# Fitting an antibody to the charged loops of ribosomal protein uL24

How do you grip a surface made largely of loops and crowded with charges of both signs? That is the problem posed by this site on the bacterial large ribosomal subunit protein uL24. Lysine and arginine lie close to aspartate and glutamate, with cysteines and prolines in between, so a side chain that suits one spot may be unwelcome just next door.

Here is the target: MGMRIKKDDTVKVISGEYKGKIGKVLKTLPKEGKVIIEGVNFTKRHQRPTNQYREGGIIEREAPIYACKVMVVCPNCDKPTRVGHKKLESGEKVRVCKKCGEIIDKV

And here is our starting antibody Fv: VH: EVKLEESGGGLVQPGGSMKLSCAASGFTFSEVVMDWVRQSPEKGLEWVAEIDDKEMNYAIHYAESVKGRFTVSRDDSKSSVYLQMNSLRAEDTGIYYCSGRNGYYWGQGTLVTVSA VL: QVVLTQSPGIMSASPGEKVTITCSASSSIRVLYWFQQKPGTSPKLWIYSVSKLASGVPARFRGSGSGTSYSLTISRMEAEDAATYYCQQPSETSSTFGGGTKLEIK

This is the structural model for those sequences.
Amino acid sequence: MGMRIKKDDTVKVISGEYKGKIGKVLKTLPKEGKVIIEGVNFTKRHQRPTNQYREGGIIEREAPIYACKVMVVCPNCDKPTRVGHKKLESGEKVRVCKKCGEIIDKV
Amino acid sequence: EVKLEESGGGLVQPGGSMKLSCAASGFTFSEVVMDWVRQSPEKGLEWVAEIDDKEMNYAIHYAESVKGRFTVSRDDSKSSVYLQMNSLRAEDTGIYYCSGRNGYYWGQGTLVTVSA
Amino acid sequence: QVVLTQSPGIMSASPGEKVTITCSASSSIRVLYWFQQKPGTSPKLWIYSVSKLASGVPARFRGSGSGTSYSLTISRMEAEDAATYYCQQPSETSSTFGGGTKLEIK
Repeated sequence: MGMRIKKDDTVKVISGEYKGKIGKVLKTLPKEGKVIIEGVNFTKRHQRPTNQYREGGIIEREAPIYACKVMVVCPNCDKPTRVGHKKLESGEKVRVCKKCGEIIDKV
Repeated sequence: EVKLEESGGGLVQPGGSMKLSCAASGFTFSEVVMDWVRQSPEKGLEWVAEIDDKEMNYAIHYAESVKGRFTVSRDDSKSSVYLQMNSLRAEDTGIYYCSGRNGYYWGQGTLVTVSA
Repeated sequence: QVVLTQSPGIMSASPGEKVTITCSASSSIRVLYWFQQKPGTSPKLWIYSVSKLASGVPARFRGSGSGTSYSLTISRMEAEDAATYYCQQPSETSSTFGGGTKLEIK
């Protein structure tokens, strides 16, 4: 579900191998229910020589992790939180922190 | 109207025990993280303990200075949070506040004095 | 544990003066709160999320900063602003407060 976790959110891993890690969401993969988090779940990829990568070699990149394993860290209170939603007077729907009640999205 | 009301403070000897209570009203208590914060002239405000809500499985955290001696708990059916204080020391003396919603809500405090 | 160091510990200001109170963190933090406390009363949330004013806080107050350096500024001191101000970093595992700054009116 793409509305709970968005690109550029700070998130905390709450279960699994990477429990306790905090990082920025680099990408969401809504169809798979996964997210890519800066500094979390590195895997090795073989990079073949190309015009841009003339030497090639093994590189490490963040791989997807299930979105259900993370919580949003509220930018207002700095705590992992579930998110609620509300509709602004403009008609725009925004996420709110269920712990401090403040809006999480930039509006 | 949000209201937090602490009780249970008083005079206690070093090494003794005391239990503080905080009764809450005016908000959905079960959805709010609760904290204990104390204050003394020497150290000012000092965070003591936090107990999270049901959605966070009542996760608990303590300041290092009280870990192993203090136990925080809550009873959502009574809209109350508690602080059991054991092995009290002179440096535990202060006004103990119940605080909620990350510092949006504060009670008036209850005085704890640890003195021989 | 992040240590918050407030400066100055005590200061005085005349009405209309600009006041700046600082809070330094021992390591980088993402969020800082400010509380106001008057004698005989409980602390009140004054500024949250570094720069956002709590409900009812006069517009003459401003919060700023990032990383390890934060400040609370009053553009024009008023007598009612005399109080003790505390900074706090609200970490879920080890929240800490600064030592406080007592602001007095001249």

Binder residues carry HC or LC, for heavy or light chain, and any other residue belongs to the target. Numbering runs sequentially along each chain and follows no antibody scheme. Every structure and outcome here comes from computer prediction, with nothing measured at the bench. Each mutant is built on the running best and compared with it, beginning with the starting design.

## 1. HC 101, LC 33 and LC 90

We begin with HC arginine 101 to asparagine, LC tyrosine 33 to phenylalanine and LC proline 90 to leucine. The mutant is a poorer predicted binder.

In the starting design, HC Arg101 in CDR-H3 lies against Cys100 and hydrogen bonds to its backbone. LC Tyr33 in CDR-L1 rests on Cys77 and hydrogen bonds to the Asn76 backbone, while LC Pro90 in CDR-L3 only grazes the target. The mutant has no reliable pose, so we cannot tell which edit is responsible.

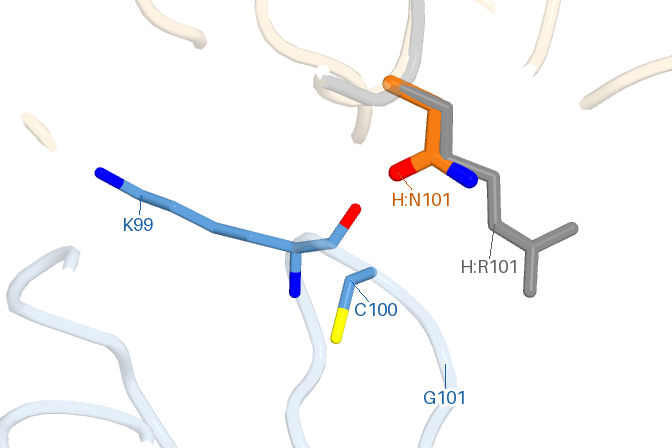
HC arginine 101 to asparagine, overlaid on the earlier pose near Lys99, Cys100 and Gly101, with the old side chain gray, the new one orange and the target blue. In every panel, a dashed line is a polar contact in that particular model; a bond that most other predictions lack is treated as absent in the text.

## 2. HC 104

With HC tyrosine 104 to threonine, we get about as good a predicted binder as before, and the running best stands.

This CDR-H3 tyrosine hydrogen bonds to Glu102, whereas the shorter threonine makes no lasting contact. A few other contacts fade, including the hydrogen bond from HC Asn102 to Lys79, but LC Lys52 gains a salt bridge with Glu102. That new pairing may offset the losses.

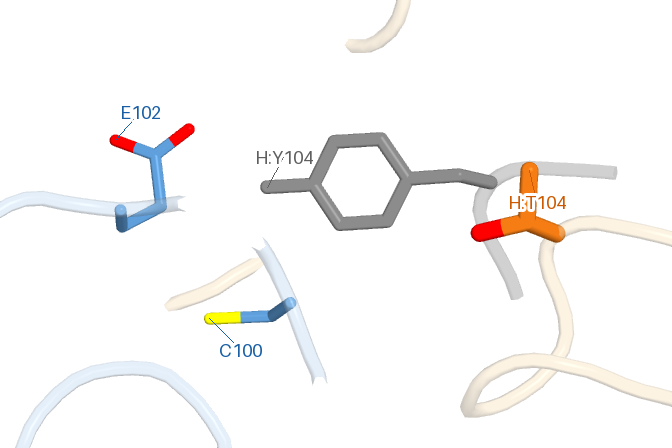
HC tyrosine 104 to threonine, with target Cys100 and Glu102.

## 3. HC 101 and LC 48

Now take HC arginine 101 to lysine together with LC tyrosine 48 to arginine. Predicted binding hardly moves, and neither edit is kept.

HC Lys101 still lies against Cys100 but lacks the backbone hydrogen bond. At LC 48, a framework position, arginine replaces a hydrogen bond to Glu102 with a salt bridge, while LC Ser49 loses its bond to the Pro75 backbone. Both edits may be harmless, or their effects may cancel.

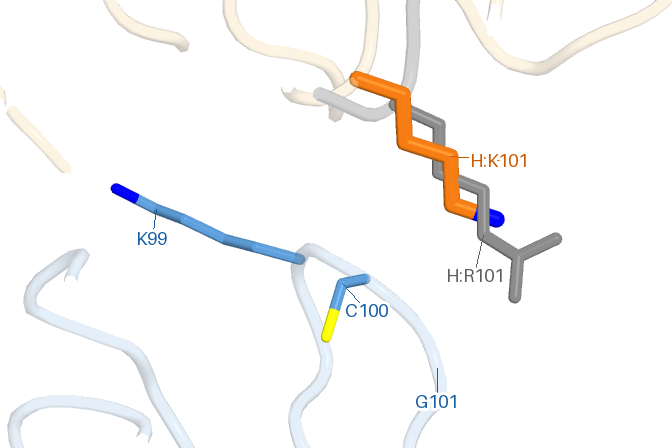
HC arginine 101 to lysine, beside target Lys99, Cys100 and Gly101.

## 4. HC 55, HC 101 and LC 31

Combining HC glutamate 55 to histidine, HC arginine 101 to tyrosine and LC valine 31 to glutamine gives a poorer predicted binder.

HC Glu55 in CDR-H2 forms a salt bridge with Arg82, and histidine has no negative charge to offer it. LC Val31 in CDR-L1 nestles against Asn76 and Asp78, where glutamine would need more room. The HC arginine at Cys100 goes too. With no trustworthy pose, all these remain suspects.

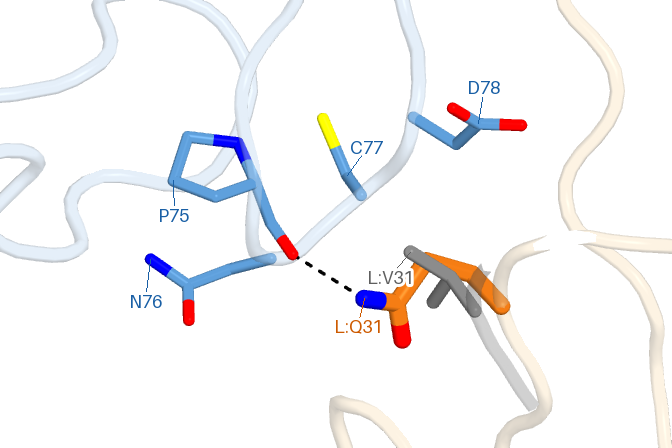
LC valine 31 to glutamine, with the target stretch from Pro75 to Asp78.

## 5. HC 101 and HC 104

Here the edits are HC arginine 101 to glutamate and HC tyrosine 104 to isoleucine. They make a poorer predicted binder than the running best.

The old side chains hydrogen bond to the Cys100 backbone and to Glu102, and the new ones cannot be placed with confidence. Since threonine is tolerated at HC 104, suspicion leans toward the charge reversal at HC 101, though isoleucine is not tested alone.

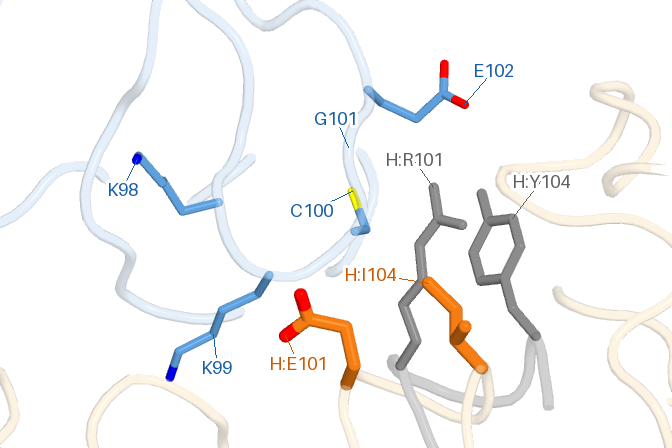
HC arginine 101 to glutamate and HC tyrosine 104 to isoleucine, with target residues Lys98 through Glu102.

## 6. HC 101, LC 31 and LC 48

Next come HC arginine 101 to tyrosine, LC valine 31 to isoleucine and LC tyrosine 48 to methionine. This, too, is a poorer predicted binder.

The edits remove the side chains that hydrogen bond to Cys100 and Glu102, and add bulk beside Asn76 and Asp78. No convincing pose emerges. Notice that every mutant lacking a positive charge at HC 101 has so far fared worse, but always in company with other edits.

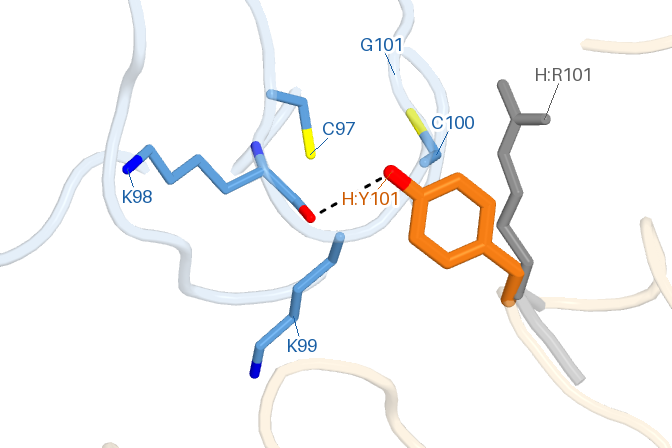
HC arginine 101 to tyrosine, alongside target residues Cys97 through Gly101.

## 7. LC 33

On its own, LC tyrosine 33 to asparagine yields a poorer predicted binder.

The tyrosine both covers Cys77 and hydrogen bonds to the Asn76 backbone. Asparagine can form hydrogen bonds too, but it is much shorter and has no flat face to lay against a sulfur atom. The pose becomes uncertain, and a reasonable inference is that this spot needs the ring.

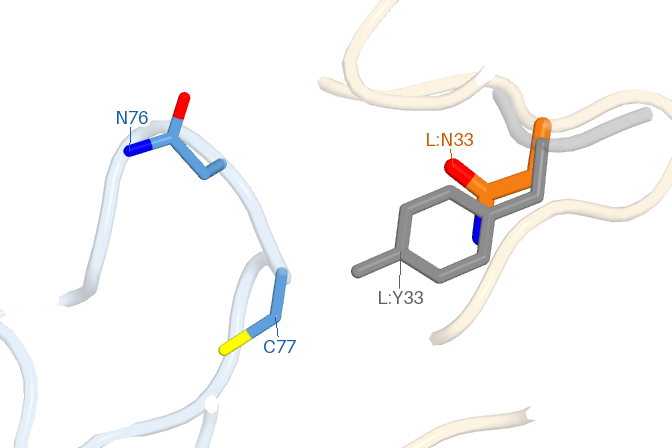
LC tyrosine 33 to asparagine, next to target Asn76 and Cys77.

## 8. LC 30

What about LC arginine 30 to valine? The result is a poorer predicted binder.

This CDR-L1 arginine lies along Asp78 and forms a salt bridge with it. Valine has neither the reach nor the charge for that, and the mutant finds no dependable pose. Because the edit stands alone, we have direct support for the arginine, probably as a partner for that acid.

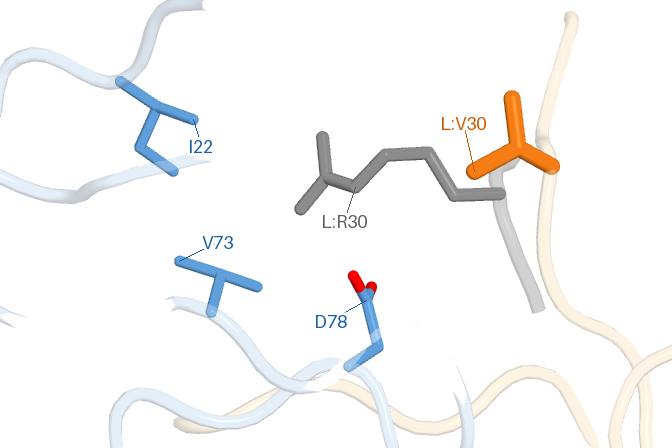
LC arginine 30 to valine, superimposed on the earlier pose with target Ile22, Val73 and Asp78.

## 9. LC 33 and LC 90

Pair LC tyrosine 33 to phenylalanine with LC proline 90 to histidine, and we have a poorer predicted binder.

Phenylalanine keeps the ring that meets Cys77 but drops the hydroxyl. LC Pro90 merely brushes Cys77, Asp78 and Lys79, yet proline restricts the backbone and may help shape CDR-L3. The modelled pose is too uncertain to separate these possibilities.

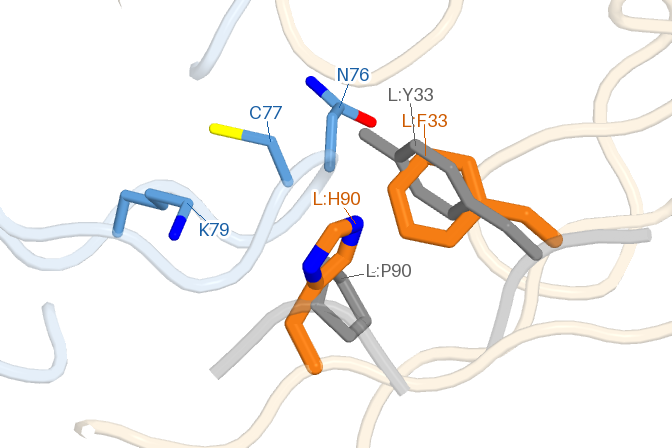
LC tyrosine 33 to phenylalanine and LC proline 90 to histidine, near target Asn76, Cys77 and Lys79.

## 10. LC 92

The single edit LC glutamate 92 to tyrosine produces a poorer predicted binder.

From CDR-L3, the glutamate forms a salt bridge with Lys12 and leans on Pro80. Aromatic rings often stack well on proline, but here no credible pose results. The negative charge facing Lys12 seems to matter more than any extra surface the ring could bury.

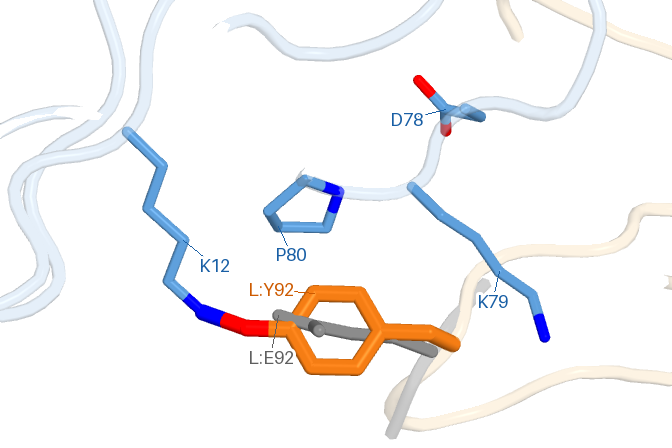
LC glutamate 92 to tyrosine, with target Lys12, Asp78, Lys79 and Pro80.

## 11. HC 33

The single edit HC valine 33 to glutamate produces a better predicted binder, which becomes the running best.

The valine, in CDR-H1, has no consistent contact with the target. Glutamate reaches Lys79 and forms a salt bridge, joining HC Glu50, which already pairs with that lysine. The gain plausibly comes from putting an idle position to work without giving up an existing contact.

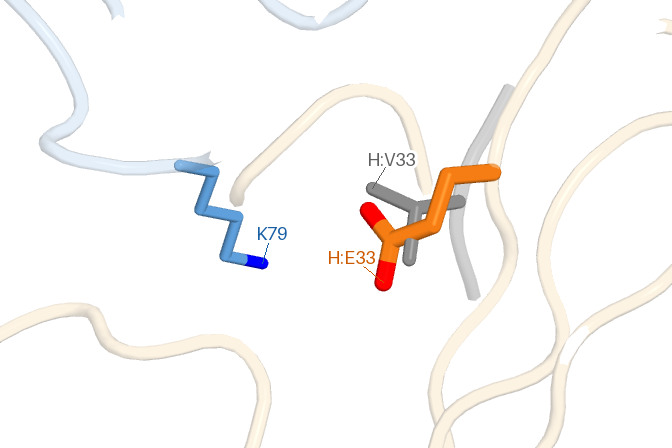
HC valine 33 to glutamate, with target Lys79.

## 12. HC 55 and HC 101

On that new background we make HC glutamate 55 to glutamine and HC arginine 101 to glutamate. The mutant is a far poorer predicted binder.

In the running best, HC Glu55 pairs with both Arg82 and Lys98, and HC Arg101 rests on Cys100. Glutamine preserves the shape of glutamate but erases its charge, while the other edit reverses a charge. Either could explain the drop, and there is no reliable pose to consult.

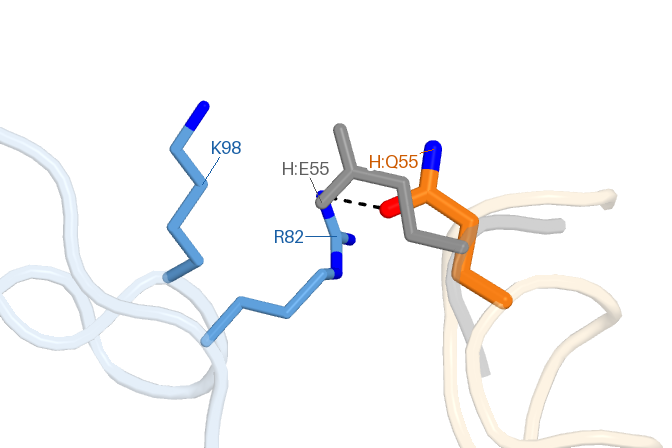
HC glutamate 55 to glutamine, near target Arg82 and Lys98.

## 13. HC 102 and LC 33

Now we try HC asparagine 102 to arginine with LC tyrosine 33 to phenylalanine. This is a better predicted binder, and both edits go forward.

HC Asn102 in CDR-H3 touches Cys77 and hydrogen bonds to Lys79. Arginine instead hydrogen bonds to the Cys77 backbone and spreads across Cys77, Lys79, Lys99 and Cys100. That puts a positive charge near Lys79, which the surrounding acids may cushion. Indeed, HC Asp52 gains a salt bridge with Lys79, and HC Asp53 gains one with Lys99.

LC Phe33 loses the bond to Asn76 but stays on Cys77. We cannot divide the credit, but the hydroxyl is dispensable in this setting.

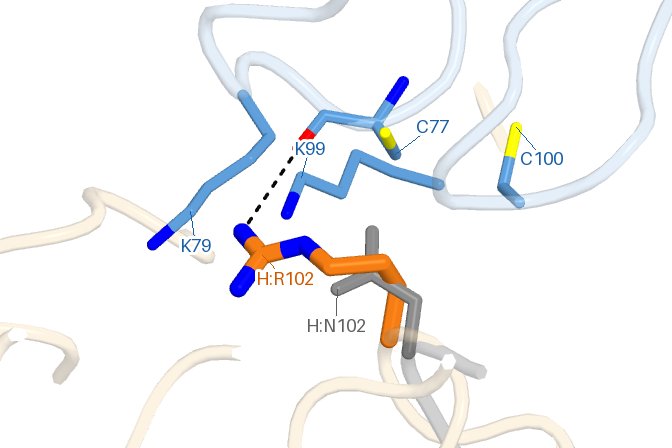
HC asparagine 102 to arginine, among target Cys77, Lys79, Lys99 and Cys100.

## 14. HC 55 and HC 102

HC glutamate 55 to aspartate and HC arginine 102 to lysine together make a much poorer predicted binder.

Both edits preserve charge, and HC Asp55 keeps the salt bridge with Arg82. HC Lys102, however, loses the Cys77 backbone bond and the contact with Lys99 and Cys100, while remaining close to the like charge of Lys79. This points to arginine's broad guanidinium group as the missing piece, although the edits are not tested separately.

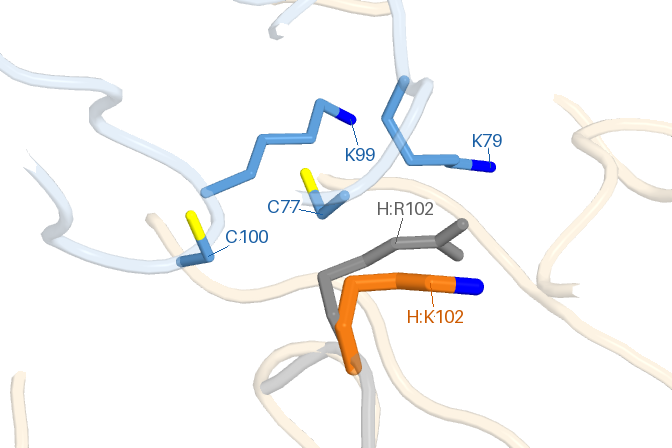
HC arginine 102 to lysine, with target Cys77, Lys79, Lys99 and Cys100.

## 15. LC 31

Make just LC valine 31 to isoleucine, and the design is a far poorer predicted binder.

Valine fits against Asn76, Cys77 and Asp78. Isoleucine, only one carbon larger, retains Asp78 alone. LC Ser49 also loses its hydrogen bond to Asn76, and a new bond from the LC Glu92 backbone to Lys79 evidently does not compensate. The space seems so snug that extra bulk nudges the target loop away.

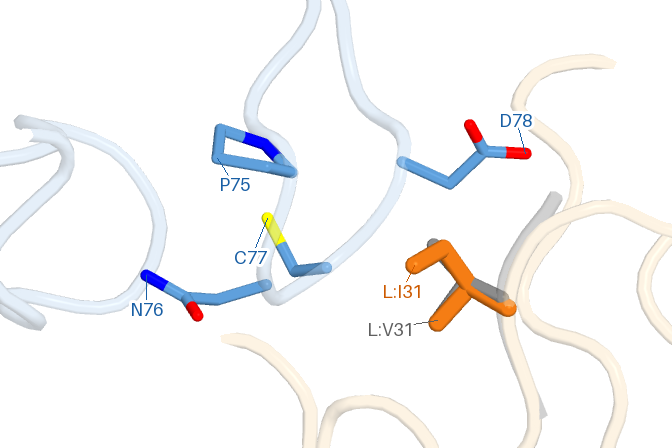
LC valine 31 to isoleucine, beside target Pro75, Asn76, Cys77 and Asp78.

## 16. LC 49 and LC 90

With LC serine 49 to alanine and LC proline 90 to tryptophan, we get a much poorer predicted binder.

The CDR-L2 serine hydrogen bonds to Asn76 and the Pro75 backbone, while alanine can only touch Asn76. Tryptophan, for all its size, just skims Asp78. Meanwhile HC Arg102 slips off Lys99 and Cys100, and LC Val31 off Cys77. That suggests a wider shift in fit, which either edit might cause.

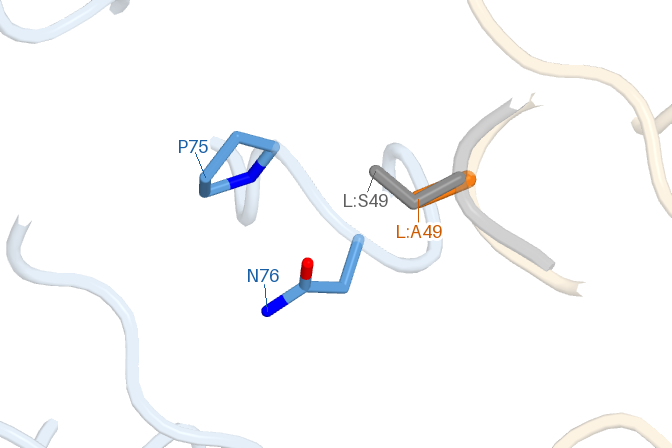
LC serine 49 to alanine, with target Pro75 and Asn76.

## 17. LC 31, LC 48 and LC 92

Consider LC valine 31 to threonine, LC tyrosine 48 to arginine and LC glutamate 92 to aspartate. Together they give a better predicted binder, which takes over as the running best.

Threonine is about the size of valine, and it adds hydrogen bonds to the backbone of Pro75 and Asn76 while staying against Asp78. LC Arg48 turns the hydrogen bond with Glu102 into a salt bridge and also bonds to Asn76. LC Asp92 keeps Lys12 and Pro80 and adds a salt bridge with Lys79.

Around them, HC Tyr104 picks up Asn76 and Cys100, while LC Ser49 and LC Lys52 surrender some contacts with the same Pro75–Asn76 stretch. Each edit makes chemical sense, but the gain belongs to the set.

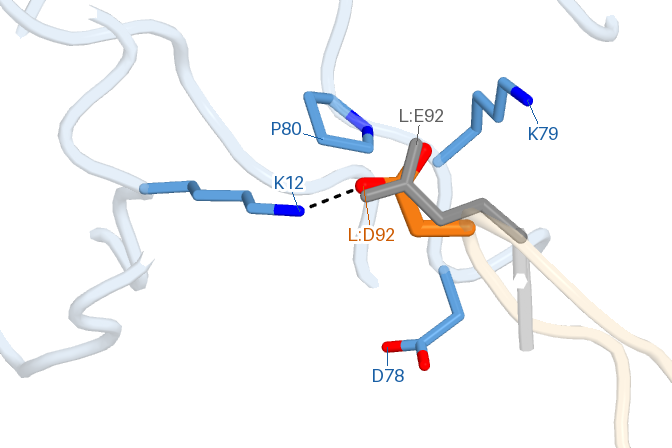
LC glutamate 92 to aspartate, with target Lys12, Asp78, Lys79 and Pro80.

## What this target wants

Mutant 17 is the best design overall: VH: EVKLEESGGGLVQPGGSMKLSCAASGFTFSEVEMDWVRQSPEKGLEWVAEIDDKEMNYAIHYAESVKGRFTVSRDDSKSSVYLQMNSLRAEDTGIYYCSGRRGYYWGQGTLVTVSA VL: QVVLTQSPGIMSASPGEKVTITCSASSSIRTLFWFQQKPGTSPKLWIRSVSKLASGVPARFRGSGSGTSYSLTISRMEAEDAATYYCQQPSDTSSTFGGGTKLEIK

It differs from the start by HC Glu33 and Arg102, and LC Thr31, Phe33, Arg48 and Asp92. It is a far better predicted binder, though the modelled interface is only moderately confident.

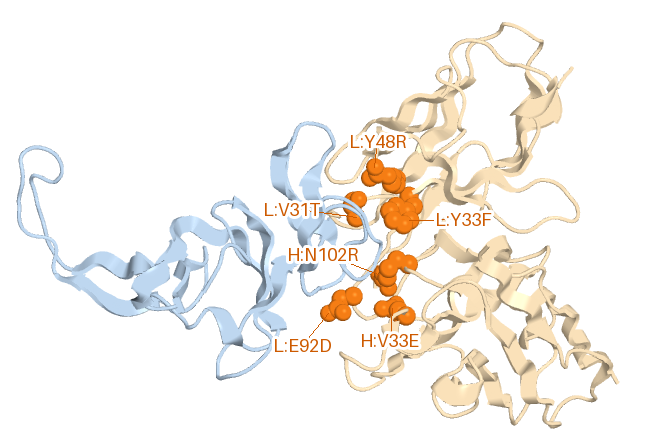
The whole final complex, with the target pale blue, the binder pale orange and side chains that differ from the start as orange spheres.

The predictions favor matching charge locally. Acids at HC 33, 50, 52, 53 and 55 and at LC 92 meet Lys79, Lys99, Arg82 and Lys12, with Lys79 as the hub. Arginines at LC 30 and LC 48 answer Asp78 and Glu102, although the evidence for LC 48 comes only from combined edits.

Around the cysteines, they favor shape and backbone hydrogen bonds: arginine at HC 102, an aromatic ring at LC 33, and a side chain of valine's size at LC 31, where threonine can also bond to the loop.

The clearest things to avoid, by these predictions, are extra bulk at LC 31, loss of the ring at LC 33, and loss of charge at LC 30 or LC 92. More tentatively, since the edits never come alone, they favor keeping a long positive side chain at HC 101, glutamate at HC 55, serine at LC 49 and proline at LC 90, and not trading the arginine at HC 102 for lysine.